# Nanobody design against a Calditrichota response regulator

Target, a response regulator from Calditrichota (possibly a single domain): MRALIVEDNFTNRKILQRFLEDKFETDVAVDGLEAVAAFQEALNEGKPYNVIFLDIMMPNKDGMEVLRDIREYEEKRGIMGLDGVKIIMTSSLEGNHDILNAFKAGCEAYIVKPYNKQQIEARLAELGCDTVTV

Starting nanobody, numbered sequentially along the chain: DVQLVESGGGLVQPGGSLRLSCAASGDIFSILQMGWYRQAPGKQRELVATITNEGSTDYADSVKGRFTISRDNAKNTVYLQMNSLRPEDTAVYYCNAIILRRSGIIARYWGQGTLVTVSS

A model of the two together, with the target as the first chain:
């Protein structure tokens, strides 16, 4: 399974990598421009990511812009609805408006920081991103 | 765990009416939004209507004035009243909800779907 971690904070990136290292080959992006490029390259090479962890607050291109760009890119390639990459938003934002806007834009889950391993594993299991160690 | 169960689908003639229901159960702290999507054969799933826990609604243009979404928060149930039905409304209708679970995870959940057929 492949995961993309999109997080500009070094400590948060390392935490997520550690949580996922048993089950996923992980790549990192530190801003939205890197994230879009990594997503497109992986899809074009026929090795798409199974899940993207996407921080909202980032420099250059924020996570909401990345989410919209990924979904637009998928749409142009005929990838729709439940067939798209699983995107889990991570954010310090707790307001219902911010949360609902993320789901409207096409994420599958929203995790308010700080996150923990149990939350992440539970949601990955529900999405069919199996966390069983091989 | 969370389960969404739809009911109320069926066969109806053009110009007729149906009322869909969807009940959510399981590990629910609160439901931020409930709604309905539909998928016709060979087409992508599309939004029909949503309603927030505060009562704010949104409708697809193709159903405005004909469909009404409503919600019973005490029963964790959403309804879709479909009037003036047309053959192009034929689809599987999916209940959808954005749910805060007691663990603090917020996620989107889907029901299994209920078939609505509008045909003479």
């Amino acid at each position: 399974m492949r995961a993309l971690i999109v997080e500009d904070n070094f400590t948060n990136r390392k935490i997520l990598q550690r949580f996922l290292e048993d089950k996923f080959e992980t790549d990192v992006a530190v801003d939205g421009l890197e994230a879009v490029a990594a997503f497109q390259e992986a899809l074009n090479e026929g090795k798409p990511y199974n899940v993207i962890f996407l921080d909202i607050m980032m420099p250059n291109k924020d996570g909401m812009e990345v989410l919209r760009d990924i979904r637009e890119y998928e749409e142009k390639r005929g990838i729709m609805g439940l067939d798209g990459v699983k995107i889990i938003m991570t954010s310090s934002l707790e307001g219902n408006h911010d949360i609902l806007n993320a789901f409207k834009a096409g994420c599958e889950a929203y995790i308010v920081k700080p996150y923990n391993k149990q939350q992440i594993e539970a949601r990955l299991a529900e999405l069919g991103c199996d966390t069983v160690t091989v | 765990d969370v389960q969404l169960v739809e009911s109320g689908g069926g066969l109806v003639q053009p110009g007729g009416s149906l009322r869909l229901s969807c009940a959510a159960s399981g590990d629910i702290f609160s439901i931020l939004q409930m709604g309905w999507y539909r998928q016709a054969p060979g087409k992508q799933r599309e939004l029909v209507a949503t309603i927030t826990n505060e009562g704010s609604t949104d409708y697809a243009d193709s159903v405005k004035g004909r469909f009404t979404i409503s919600r019973d928060n005490a029963k964790n149930t959403v309804y879709l009243q479909m009037n003036s039905l047309r053959p192009e409304d034929t689809a599987v209708y999916y209940c959808n909800a954005i749910i805060l679970r007691r663990s603090g995870i917020i996620a989107r959940y889907w029901g299994q779907g209920t078939l609505v057929t509008v045909s003479s």

All structures and changes in binding described here are computed predictions, not measurements.

## Round 1

Problem: Binder L32, in CDR1, packs against target N96 and I99. Binder R108, in CDR3, lies against target F103 and hydrogen-bonds to its backbone. What does L32V+R108W do?

Solution: Computed binding falls sharply, and the complex cannot be modelled reliably. Valine has less reach and tryptophan is bulky and uncharged, but either could be responsible.

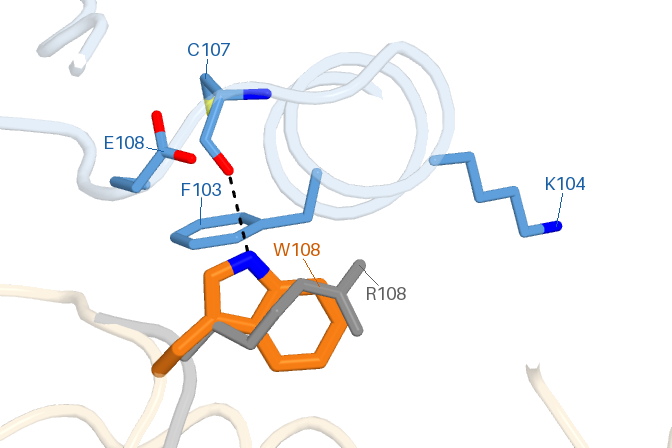
R108W near target F103, K104, C107 and E108, with the old side chain gray, the new one orange and target residues blue. Here and below, any dashes link polar atoms that lie close in one sampled model; some don't hold up in repeat predictions, and the text doesn't count them.

## Round 2

Problem: L32M+S103R changes the same leucine and a CDR3 serine that grazes target Q119. How do longer side chains fare?

Solution: The pair is predicted to impair binding severely. No dependable binding geometry emerges, so contacts cannot explain why.

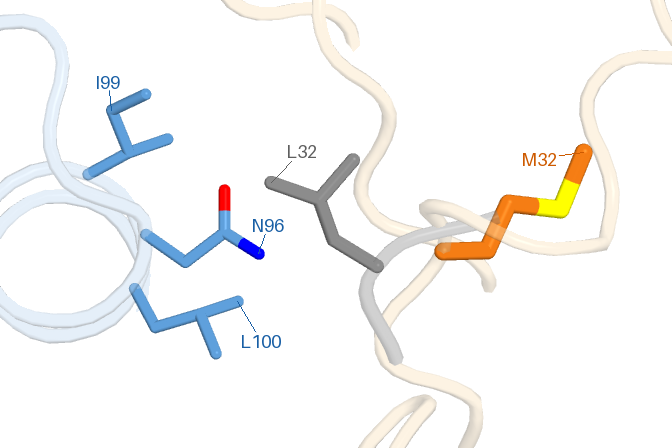
L32M laid onto the earlier design's pose, near target N96, I99 and L100.

## Round 3

Problem: L32I+I98S alters that leucine and a CDR3 isoleucine resting on target L100 and F103. What follows?

Solution: A large predicted loss, with the binder's placement uncertain. Serine probably covers this nonpolar patch poorly, though the changed branching at 32 may also matter.

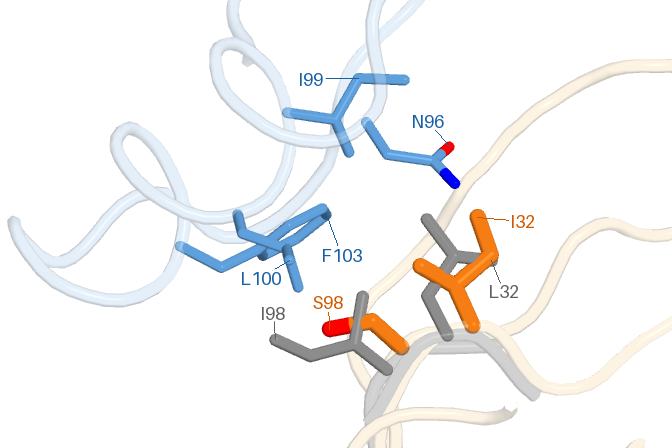
L32I+I98S near target N96, I99, L100 and F103.

## Round 4

Problem: In CDR3, binder L100 makes no lasting contact, while I105 packs against target Q119 and R123. What is the effect of L100R+I105V?

Solution: The modelled interaction gets stronger, and this becomes the running best. V105 keeps both contacts, and binder R100 brushes target E94. Attraction to that acidic residue may help, as may the smaller valine.

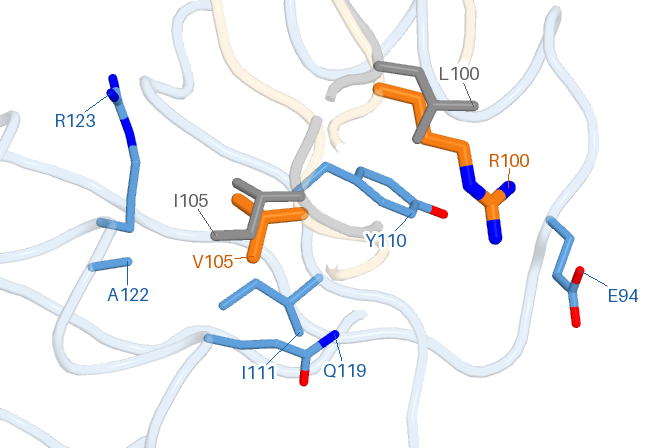
L100R+I105V with target E94, I111, Q119 and R123.

## Round 5

Problem: Neither binder D58, in CDR2, nor R102, in CDR3, steadily touches the target. Does D58E+R102S matter?

Solution: Computed binding is essentially unchanged, and the running best stays. The longer E58 reaches target K104 in a salt bridge, while S102 remains out of contact. An exposed ion pair may barely repay the water it displaces.

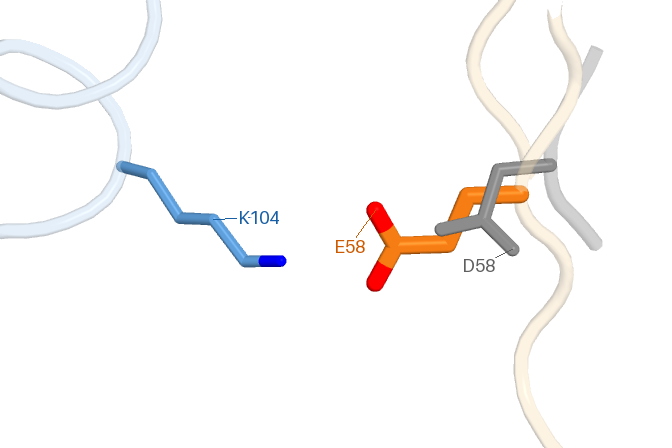
D58E and target K104.

## Round 6

Problem: I98V+V105L+I106P changes three CDR3 contacts. I98 rests on target L100 and F103, and V105 on Q119 and R123. I106 packs against target I99, F103 and Y110, with a backbone hydrogen bond to Y110. How does binding respond?

Solution: The combination is computed to be highly unfavorable, leaving no trustworthy model of the complex. Proline is a plausible cause, since it lacks an amide hydrogen and constrains the backbone, but the other substitutions may contribute.

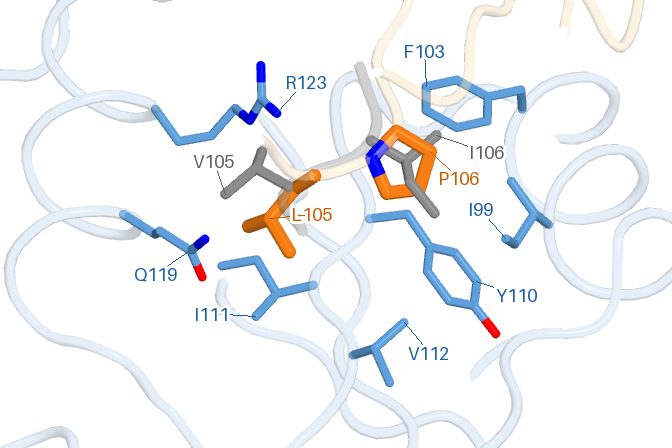
V105L+I106P near target I99, F103, Y110, Q119 and R123.

## Round 7

Problem: Binder T52, in CDR2, grazes target L100. In CDR3, R108 engages target F103, and Y109 packs against and hydrogen-bonds to E126. What about T52Y+R108I+Y109H?

Solution: Computed binding goes down. Y52 packs against target L100, and I108 against F103 and E108, with backbone hydrogen bonds to E108 and R123. However, the bond to F103 disappears and H109 only brushes R123 and E126. These losses may outweigh the additions.

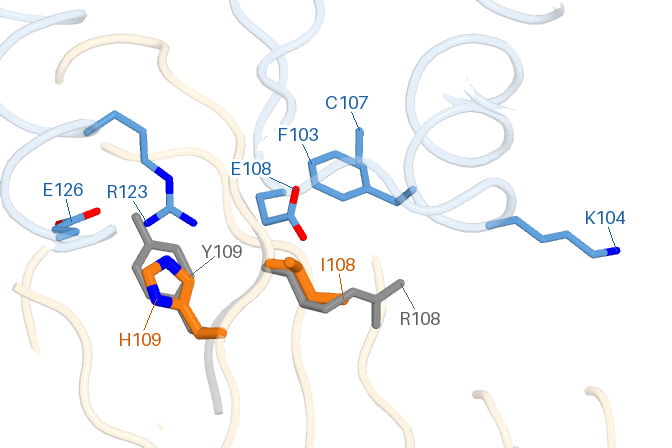
R108I+Y109H near target F103, E108, R123 and E126.

## Round 8

Problem: Binder L32 now packs against target N96, I99 and L100, and G104, in CDR3, skims Q119. What does L32V+G104A bring?

Solution: It is predicted to impair binding. V32 only grazes N96 and L100, suggesting that valine fills this site poorly. The binder shifts: A104 forms a backbone bond with target V112, S103 loses its bond to Q119, and framework Q44 and R45 pick up contacts around target E75, I79 and L82.

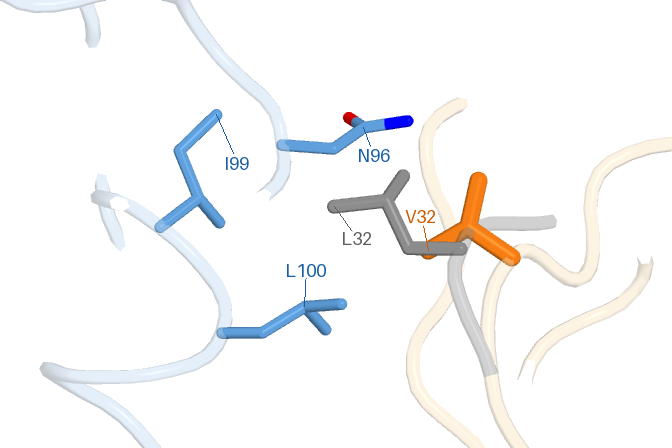
L32V near target N96, I99 and L100.

## Round 9

Problem: Binder S56, in CDR2, has no stable contact. The S103 backbone hydrogen-bonds to target Q119, and A107, in CDR3, packs against R123. How does S56I+S103N+A107G compare?

Solution: A predicted gain makes it the running best. I56 stays out of contact, N103 keeps the Q119 bond, and G107 lightly touches target F103, E108, A109 and R123. Binder R108 gains backbone hydrogen bonds to target E108 and R123, and Y109 gains a hydrogen bond to R123. Glycine may let the loop settle closer, although it is not tested alone.

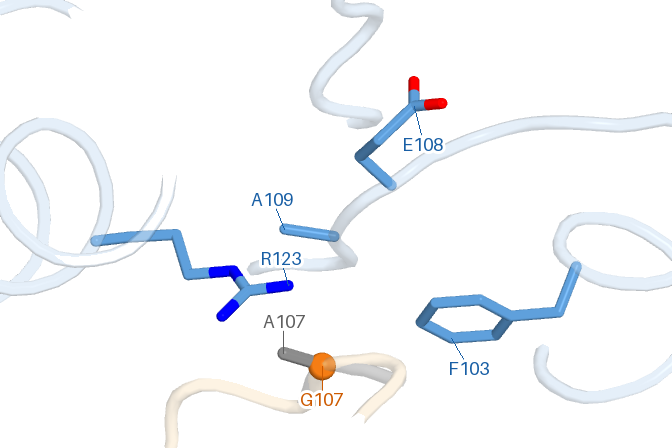
A107G near target F103, E108, A109 and R123.

## Round 10

Problem: Binder R100 brushes target E94, N96 and I99, N103 bonds to Q119, and G107 lies lightly against the surface. What happens when R100L+N103S+G107A restores the original residues?

Solution: The modelled interaction gets much weaker. Binder L100 has no lasting contact, S103 keeps the Q119 bond, and A107 again packs against R123. Binder L32 also loses target L100. At least one reverted residue evidently matters, perhaps by positioning the loop.

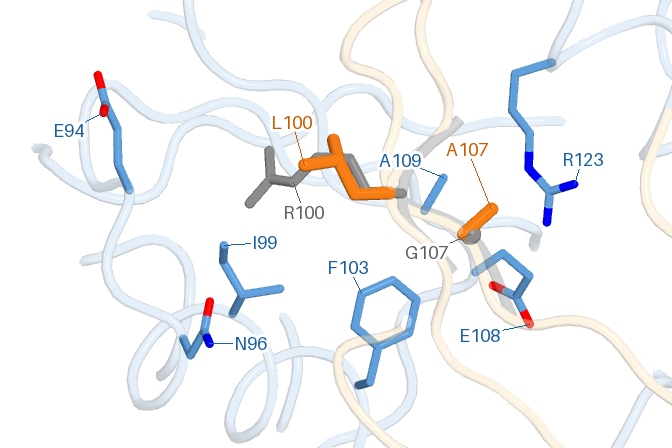
R100L+G107A near target E94, N96, F103 and R123.

## Round 11

Problem: Binder N53, in CDR2, grazes target N96, and R101, in CDR3, forms a salt bridge with E126. R108 hydrogen-bonds to target F103, E108 and R123. What is the result of N53H+R101N+R108I?

Solution: Predicted binding holds about level, and the variant is not kept. H53 and N101 make no steady contacts, while I108 packs against F103 and E108 without those hydrogen bonds. The salt bridge seems dispensable here, or packing compensates.

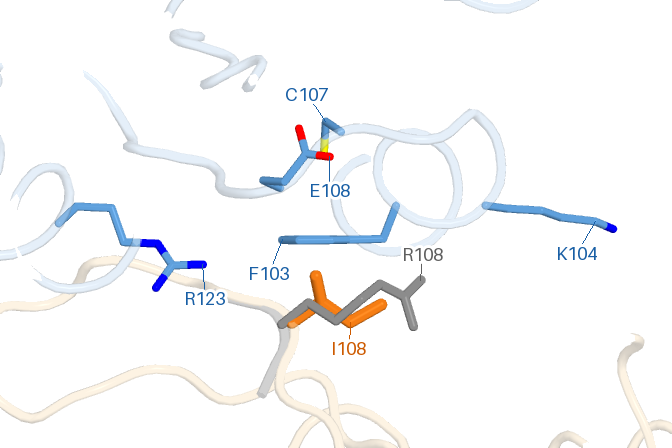
R108I near target F103, E108 and R123.

## Round 12

Problem: R101Q+N103I+R108K changes the binder's partners for target E126, Q119 and F103, respectively. Which way does binding move?

Solution: The computed effect is roughly neutral, leaving the running best in place. Q101 hydrogen-bonds to target R123 and E126, and I103 adds packing to its backbone bond with Q119. K108 retains F103 packing and bonds to the target C107 backbone. The replacements appear to offer comparable contacts.

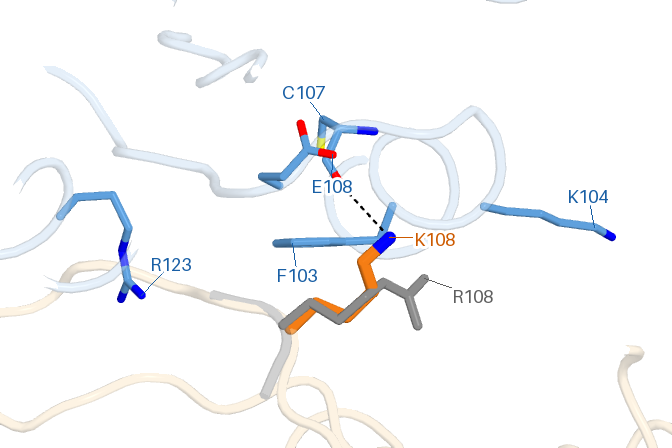
R108K near target F103, C107 and E108.

## Round 13

Problem: Binder N53 grazes target N96, while D58 and R102 lack stable contacts. What does N53H+D58E+R102S yield?

Solution: It is predicted to improve binding and becomes the running best. E58 forms a salt bridge with target K104, while H53 and S102 stay out of contact. The same bridge brought no gain in round 5, so histidine or the changed background may matter. The contacts do not settle this.

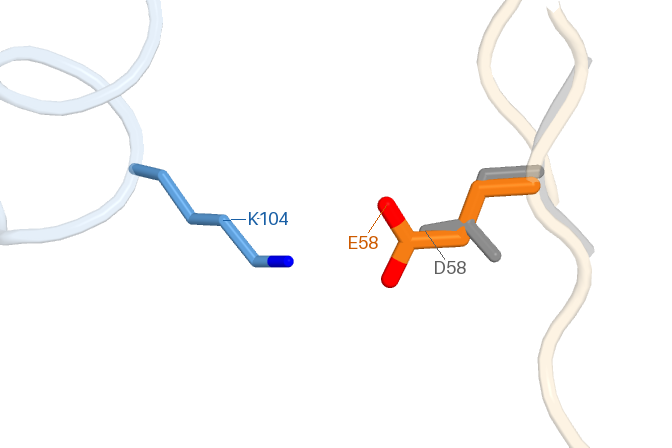
D58E beside target K104.

## Round 14

Problem: Binder R101 pairs with target E126, G104 skims Q119, and V105 packs against I111, Q119 and R123. How does the bulkier R101F+G104L+V105F fare?

Solution: It is computed to be unfavorable. F101 packs against target R123, F105 against A109, I111 and R123, and L104 makes a backbone bond with V112. Binder R100 gains bonds to target E94 and N96, but the E126 salt bridge and the backbone bonds from N103 to Q119 and R108 to R123 vanish. The added bulk may displace the loop.

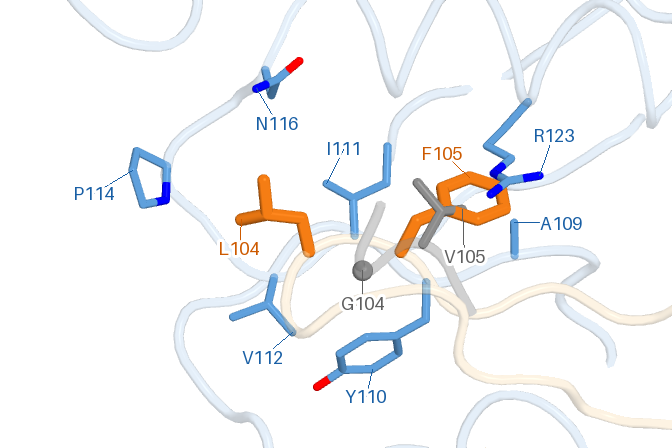
G104L+V105F near target A109, I111, V112 and R123.

## Round 15

Problem: Binder T52 grazes target L100, R101 pairs with E126, and R108 bonds to F103, E108 and R123. What comes of T52Y+R101Q+R108V?

Solution: The modelled interaction weakens. Y52 packs against target L100, Q101 hydrogen-bonds to E126, and V108 keeps only packing against F103 and E108. Binder E58 loses target K104, and Q44 loses M80. T52Y also appears in round 7, making it suspect, though both rounds change R108 too.

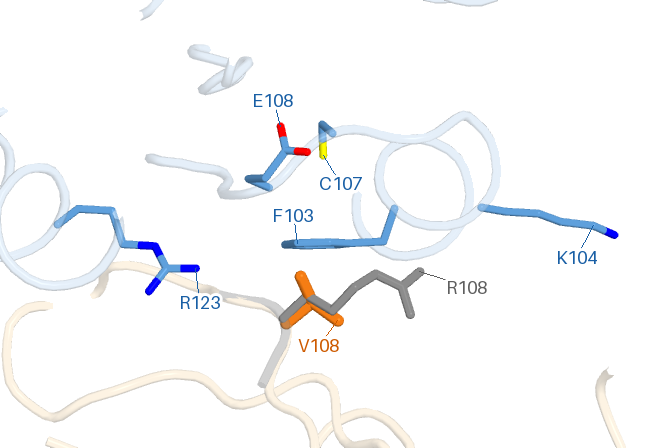
R108V near target F103, E108 and R123.

## Round 16

Problem: Binder L32 covers target N96, I99 and L100, R101 pairs with E126, and N103 bonds to Q118 and Q119. What does L32R+R101M+N103R do?

Solution: The predicted loss is large. R32 packs against and bonds to N96 but abandons I99 and L100. M101 hardly reaches E126, and R103 keeps only the Q119 bond. Binder G104 gains a backbone bond to target V112, while V105 loses I111, R108 its R123 bond and Y109 its E126 packing. A charged residue at 32 probably suits this nonpolar patch poorly, though the blame may be shared.

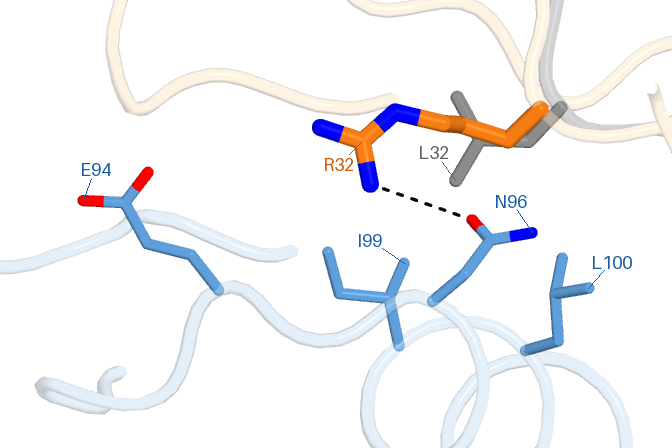
L32R near target E94, N96, I99 and L100.

## What the predictions favor

The overall best comes from round 13 and carries N53H+S56I+D58E+L100R+R102S+S103N+I105V+A107G. Its interface is confidently modelled, and it is predicted to bind far better than the start.

Final nanobody: DVQLVESGGGLVQPGGSLRLSCAASGDIFSILQMGWYRQAPGKQRELVATITHEGITEYADSVKGRFTISRDNAKNTVYLQMNSLRPEDTAVYYCNAIIRRSNGVIGRYWGQGTLVTVSS

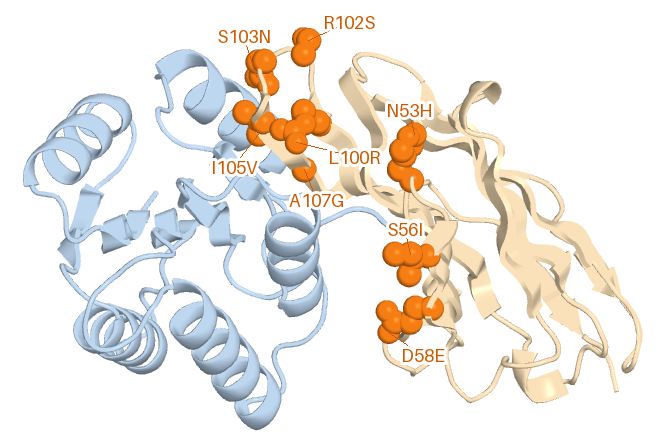
The final complex, with the target pale blue, the binder pale orange and side chains that differ from the start as orange spheres.

The predictions favor aliphatic side chains at binder 32, 98 and 106, covering target I99, L100, F103 and Y110. Every variant replacing L32 fares worse, though always alongside other substitutions.

They also favor a CDR3 that lies close to the target, with small residues at 104, 105 and 107 and backbone hydrogen bonds to target Y110, E108, Q119 and R123. Around this, binder Y109 engages target R123 and E126, R100 sits near E94, and E58 pairs with K104. Binder 101, 103 and 108 are more forgiving, with Q, I and K tolerated together.

The changes to avoid, each seen only in combination, are proline at 106, serine at 98, tyrosine at 52, tryptophan at 108, histidine at 109 and added bulk at 104 and 105. New contacts alone do not ensure a predicted gain when existing packing and backbone bonds are lost.